Q: The target is an anti-sigma factor antagonist from an Acidobacteriota bacterium: MRIKQRTSGPVVILDLDGRMTRNDGFGTVKAAVAPLLKQGHSQLLLNMANVTYMDSTGIGELVSVFITTRNNHGKLKLVNLTDRMRELFEVAKLVHVFEVFDDEADALQSF

The starting binder is a nanobody, numbered sequentially rather than by an antibody scheme: EVQLVESGGGVVQPGGSLRLSCVASRISVSLHIMAWYRQTPGNQRDWLATIFTVGFPVYADSVKGRFTVSRDNAKNTVYLQMNSLRPEDTALYYCRDLDHGYWGQGTLVTVSS

Modelled complex:
Amino acid sequence: MRIKQRTSGPVVILDLDGRMTRNDGFGTVKAAVAPLLKQGHSQLLLNMANVTYMDSTGIGELVSVFITTRNNHGKLKLVNLTDRMRELFEVAKLVHVFEVFDDEADALQSF
Amino acid sequence: EVQLVESGGGVVQPGGSLRLSCVASRISVSLHIMAWYRQTPGNQRDWLATIFTVGFPVYADSVKGRFTVSRDNAKNTVYLQMNSLRPEDTALYYCRDLDHGYWGQGTLVTVSS
């Protein structure tokens, strides 16, 4: 997992690239988000366009990052799920956790 | 092979409560996404609740506020606490390991006056 950071106004955008699994990329998203919350950023957008696979441990990390963001009075939203990740989100009921957008401009306006 | 054994079903009056148990073997419930479903005759299984590996729960709207999913990692068991039961909650209840798609045989809950 590689992460690139950008900003759009008050929103921090994290471009995720790779896999979120027990043995690959675990902890990388959490390590990127934690300092942002400590620095007072409260509007986080994860760009999922290049996230290719997640297992149950990776899903657990993503949910943990959501909980941490909410506990710091922030909002964490997702954009650009691949078709494969959209199917996983349906099966795992992640739509009950995350607000997901198909377009970055729409996601940015929702904060 | 993975086995999931549900128990705790029974007959209860409307407004009553039951706690269902799902004991797992050959998997650790703390490392898998676990869920509860129910099925009425002639219908598909309906999703009720999911508990993620970090212990965070999500619920179907139909049971939110009445049902609570939890787990005991030491007993390798997932629970469904059902409160304020209604006749429409009458069903066969299943737990599921979402990672592998395994189902138990279910436990019957009957809510009738």

Where do they meet?

A: On a largely helical, hydrophobic surface. The binder's CDR2 covers target I59, V63, I67, L94 and V97, its CDR1 and CDR3 reach target S56, and its framework W47 rests against target K93 and H96. All structures and binding changes here are computed predictions, not observations.

Q: Binder I33 in CDR1 touches target S56 and I59, and V58 in CDR2 touches target H96. Would I33->L/V58->Y make the binder better?

A: Probably not; it looks far worse. The mutant has no reliable predicted pose, so contacts cannot tell us which substitution is responsible.

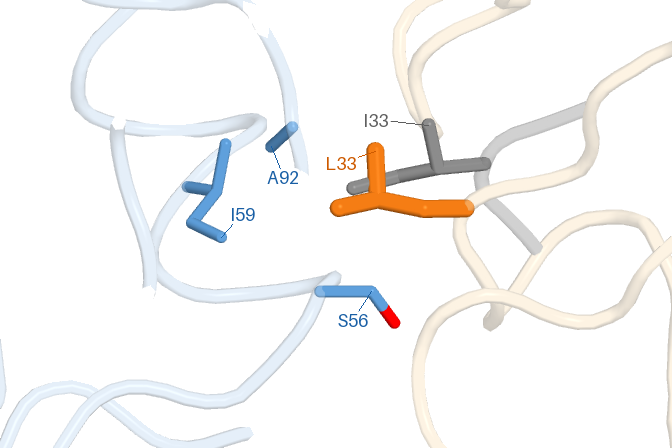
I33->L near target S56, I59 and A92, with the old side chain gray, the new one orange and target residues blue. These views use one predicted model apiece and draw its polar contacts as dashes; some don't hold up in repeat predictions, and the text doesn't count them.

Q: How is binding affected by I33->F alone, beside the same target S56 and I59?

A: Very negatively, in the prediction. No convincing placement emerges, perhaps because a rigid ring fits poorly where isoleucine sat.

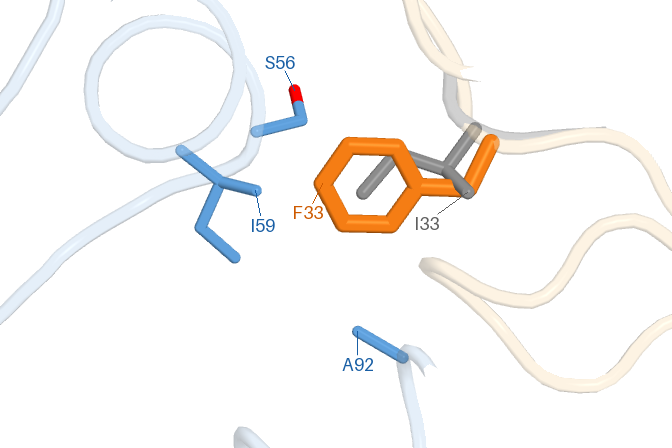
I33->F near target S56, I59 and A92.

Q: In CDR2, F56 lies against target V63 and I67, and V58 against target H96. Does F56->Y/V58->I leave affinity intact?

A: Predicted affinity actually increases, and this becomes the running best. Y56 keeps the ring's packing and hydrogen-bonds to target R70, while I58 also reaches target K93. The new bond plausibly helps, though this pair cannot assign credit.

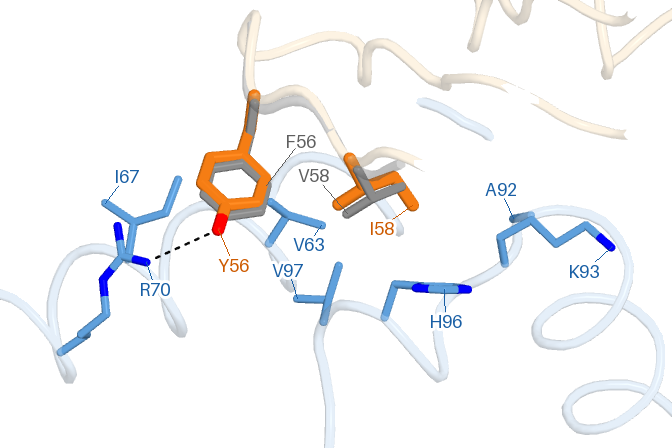
F56->Y/V58->I with target V63, I67, R70, K93 and H96.

Q: F52 in CDR2 nestles among target I59, V63, L94 and V97, while H100 in CDR3 has no lasting contact. Does F52->Y/H100->D strengthen the binder's hold?

A: Yes, modelled binding strengthens, and both substitutions are carried forward. Y52 keeps those neighbours and hydrogen-bonds to the backbone of target A92 and K93, suggesting that its hydroxyl finds polar partners at the edge of the hydrophobic patch. The backbone of binder L31 also gains a bond to target S56, while binder D100 stays unengaged.

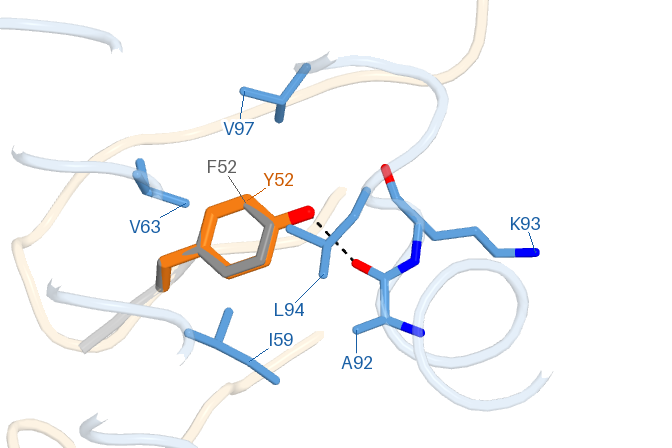
F52->Y with target I59, V63, A92, K93, L94 and V97.

Q: Binder Y52 now has those backbone bonds, and its neighbour T53 touches target S56. Would Y52->F/T53->I improve things?

A: Probably not; it looks worse. F52 retains the packing, and I53 touches target S56 and T57, but the backbone bonds disappear. Their loss may outweigh the added contact.

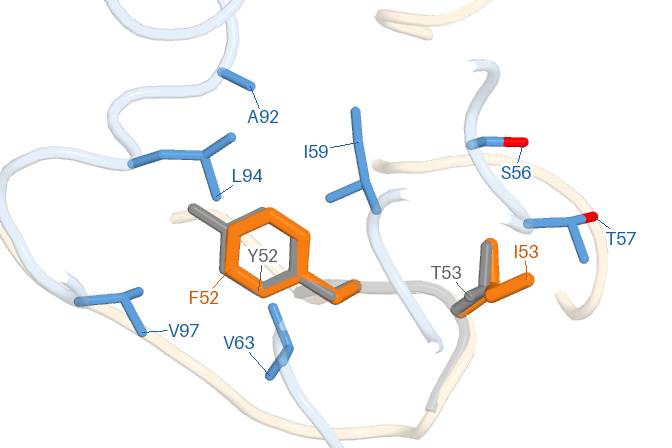
Y52->F/T53->I with target S56, T57, I59, V63 and A92.

Q: What happens to binding with Y52->T, which replaces the ring lying among target I59, V63, L94 and V97?

A: It is predicted to suffer greatly. T52 only grazes target V63, and binder I58 loses target K93. Threonine has a hydroxyl, but seems too short to fill the space or reach the target backbone.

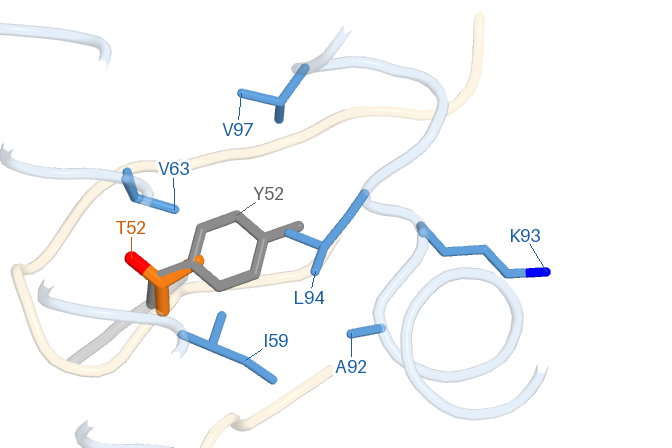
Y52->T with target I59, V63, L94 and V97.

Q: In the running best, I58 contacts target K93, H96 and V97. Does affinity survive I58->Q?

A: No, computed affinity drops sharply. Q58 touches target H96 and bonds to its backbone, but gives up the other contacts. A flexible, polar side chain apparently suits this spot poorly, even with a hydrogen bond.

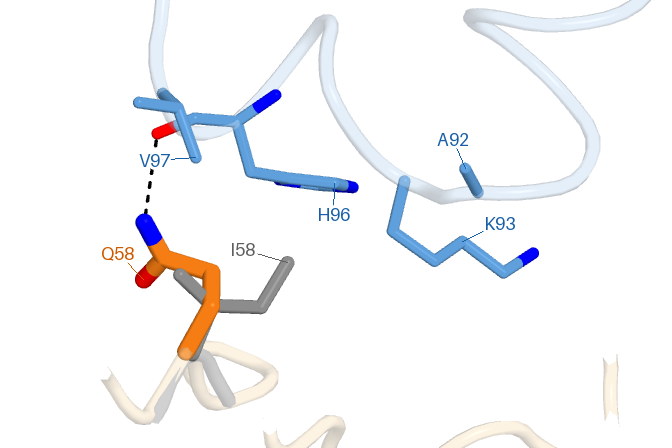
I58->Q with target K93, H96 and V97.

Q: Does I33->G/I58->L tighten the hold? The first isoleucine meets target S56 and I59, the second target K93, H96 and V97.

A: No, predicted binding gets much weaker, with no dependable pose. Glycine removes a side chain and leucine shifts the branching, so either could disturb the fit.

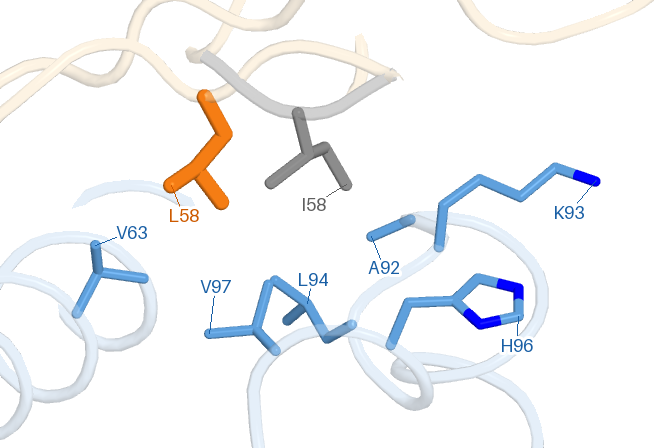
I58->L with target K93, H96 and V97.

Q: Binder Y56 lies on target V63 and I67 and bonds to target R70. Would Y56->R make a better binder?

A: Probably not; it looks far worse. There is no trustworthy pose to inspect, but losing the ring and bringing a positive charge near target R70 are both plausible costs.

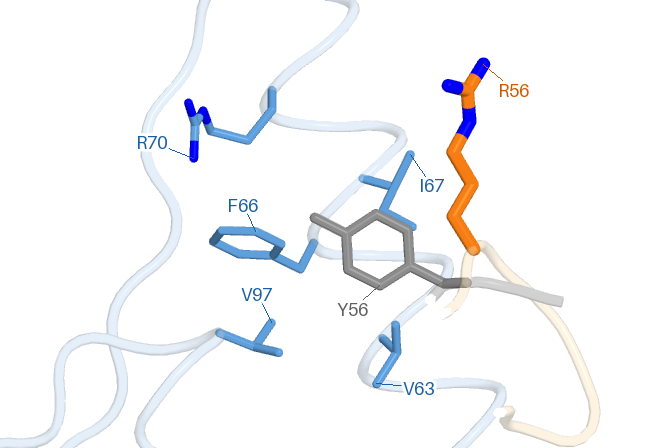
Y56->R with target V63, F66, I67 and R70.

Q: T50 in CDR2 just brushes target A92 and K93, the backbone partners of binder Y52. How does T50->S/Y52->S affect binding?

A: Very negatively, according to the model, which cannot place the binder with confidence. As with threonine, a small residue at 52 probably leaves the hydrophobic patch uncovered. The share due to S50 is unknown.

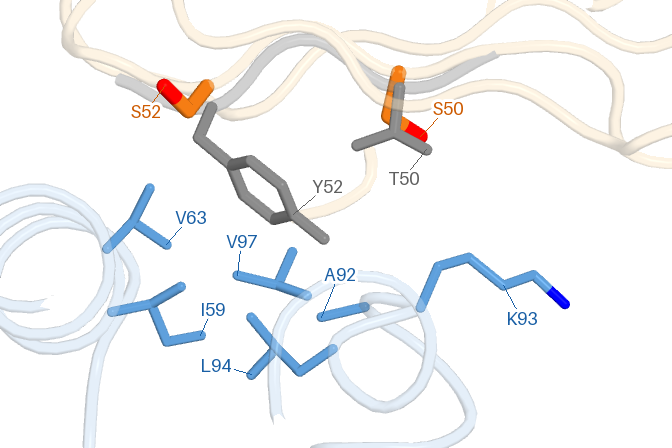
T50->S/Y52->S laid onto the earlier design's pose, near target I59, V63, A92 and K93.

Q: Does T50->W/Y52->L, at those same positions beside target A92 and K93, preserve affinity?

A: No, expected affinity falls steeply, and the pose is again uncertain. Tryptophan may crowd the interface, while leucine cannot supply tyrosine's hydrogen bonds.

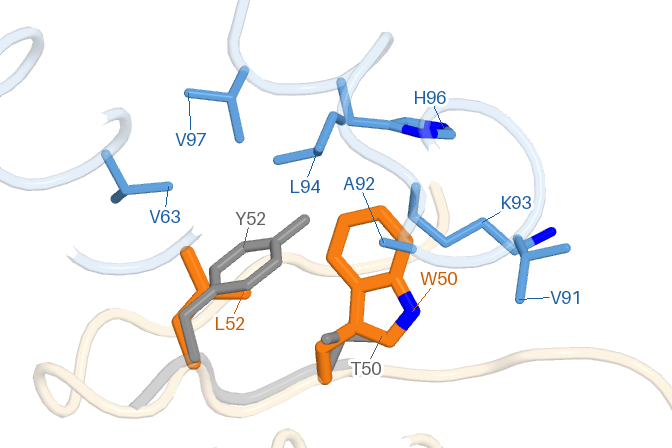
T50->W/Y52->L laid onto the earlier design's pose, near target V91, A92, K93 and L94.

Q: Back to binder I33, on target S56 and I59, and binder I58, on target K93, H96 and V97. Does I33->V/I58->F strengthen binding?

A: No, it is predicted to weaken greatly. V33 only skims target S56, and F58 keeps target H96 and V97 but loses K93. Binder L31 also loses its bond to target S56, and binder V54 its contact with target V63. Shrinking one side chain while enlarging another may shift how the binder sits.

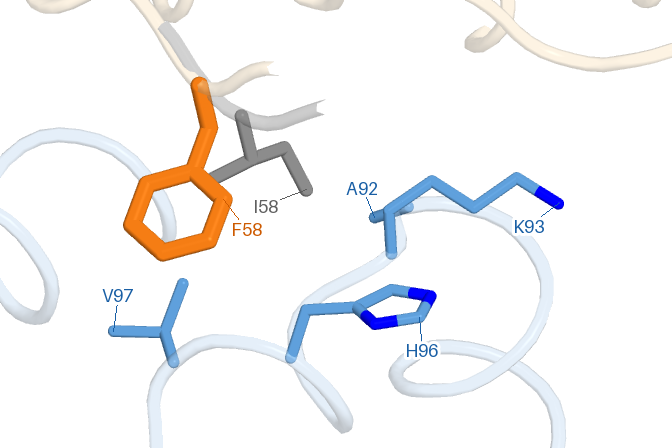
I58->F with target K93, H96 and V97.

Q: Would I58->V alone help, trimming the side chain that meets target K93, H96 and V97?

A: Probably, yes, and this becomes the running best. V58 touches only target H96, but binder Y56 now reaches target V97. The smaller residue may let that ring settle closer, which suggests that the earlier paired gain came from Y56.

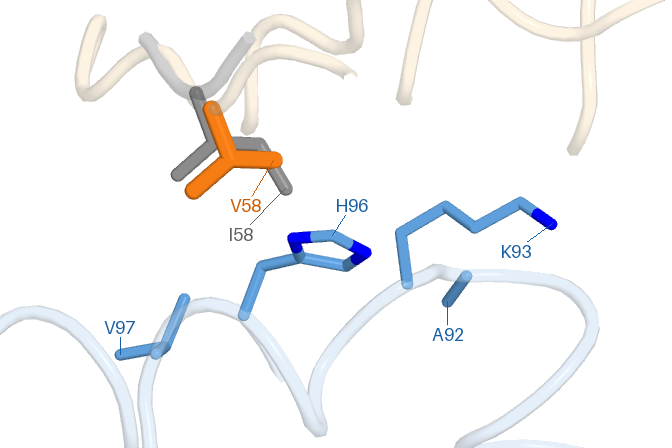
I58->V with target K93, H96 and V97.

Q: D99 in CDR3 hydrogen-bonds to target S56, and binder I33 touches target S56 and I59. How is binding affected by I33->D/D99->G?

A: The predicted effect is strongly negative, and no clear pose emerges. Putting a charge beside target I59 and removing a partner of target S56 could both contribute.

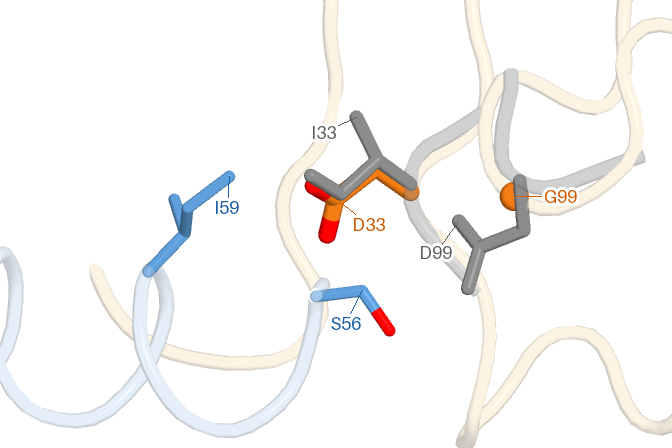
I33->D/D99->G laid onto the earlier design's pose, near target S56 and I59.

Q: Does I33->L/D99->Y, replacing the same two partners of target S56, leave affinity intact?

A: No, modelled affinity drops. L33 keeps isoleucine's contacts and adds target A92. Y99 bonds to target Y53 and the backbone of target M54, and lies against target D55, I59 and L88. These gains don't explain the decline, but binder position 99 loses its bond to target S56 and binder T53 its contact there, which may matter more.

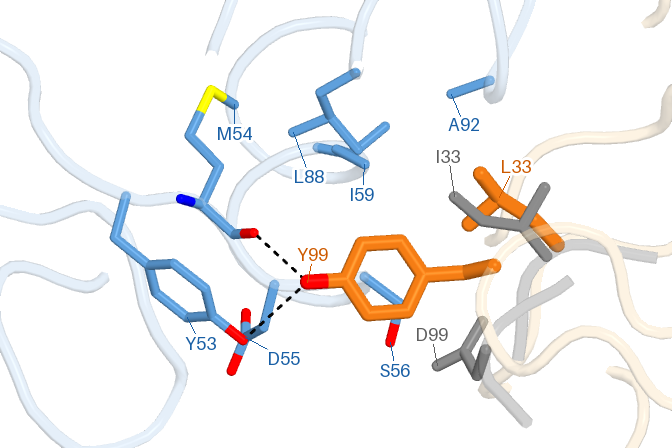
I33->L/D99->Y with target Y53, M54, D55, S56, I59, L88 and A92.

Q: Binder Y52 bonds to the backbone of target A92 and K93, and binder Y56 to target R70. Does Y52->F/Y56->F strengthen the hold?

A: No, computed binding gets far weaker. Both rings keep their packing but lose their hydrogen bonds, and L98 in CDR3 loses the contacts it had with target V91 and A92. The rings alone apparently cannot do the tyrosines' job.

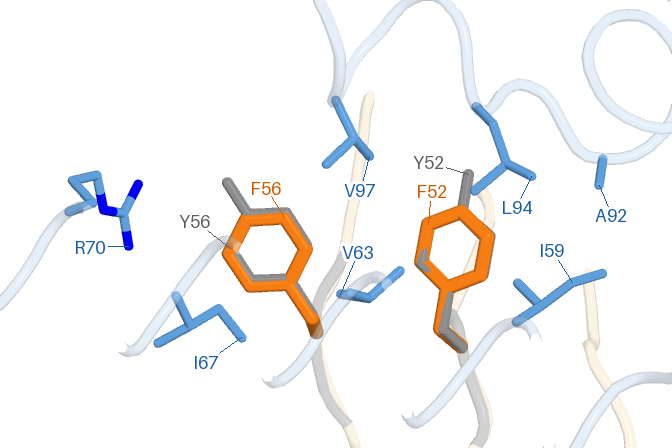
Y52->F/Y56->F with target I59, V63, I67, R70 and A92.

Q: Would Y52->F by itself be an improvement, removing only the hydroxyl that meets target A92 and K93?

A: Probably not; it looks worse. The ring's packing remains, but its backbone bonds go, and binder L98 again loses target V91 and A92. This isolates a benefit from the hydroxyl at 52, and the double mutant's larger fall points to one at 56 too.

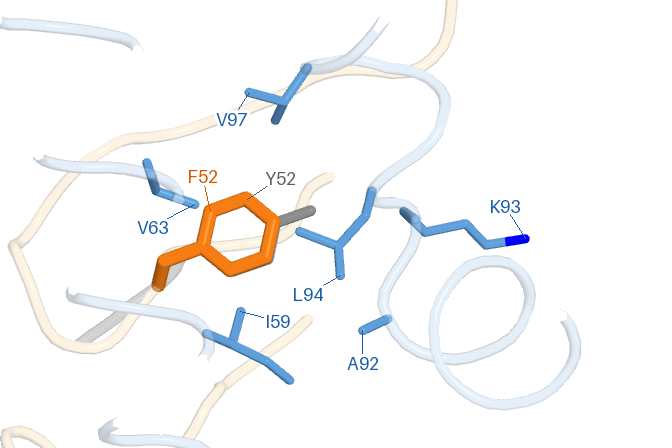
Y52->F with target I59, V63, A92, K93 and L94.

Q: Which design comes out best overall?

A: The one carrying F52->Y/F56->Y/H100->D, with valine restored at 58. It is predicted to bind far better than the start, with a confidently modelled interface. Its sequence is: EVQLVESGGGVVQPGGSLRLSCVASRISVSLHIMAWYRQTPGNQRDWLATIYTVGYPVYADSVKGRFTVSRDNAKNTVYLQMNSLRPEDTALYYCRDLDDGYWGQGTLVTVSS

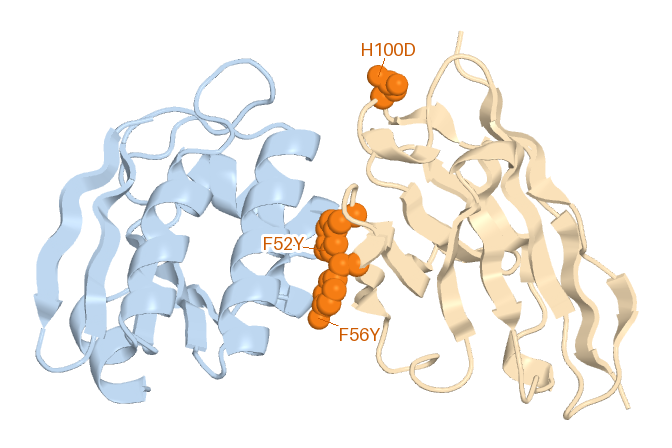
The whole final complex, with the target pale blue, the binder pale orange and side chains that differ from the start as orange spheres.

Q: So what does this target want from a binder?

A: The predictions favor tyrosines at binder positions 52 and 56. Their rings cover target I59, V63, I67, L94 and V97, while their hydroxyls reach target R70 and the backbone of target A92 and K93. At binder 58, compact valine is preferred to isoleucine, and glutamine fares much worse.

They also favor keeping binder I33 and D99, which join T53 and the L31 backbone around target S56, though D99 changes only alongside I33. Binder W47, V54 and L98 supply further packing but are never varied, and D100 has no demonstrated benefit of its own.

The predictions argue against small residues at binder 52, arginine at 56, phenylalanine at 33 and dropping either tyrosine hydroxyl. Aromatics at 58 also look unfavorable, though that evidence comes only from paired substitutions.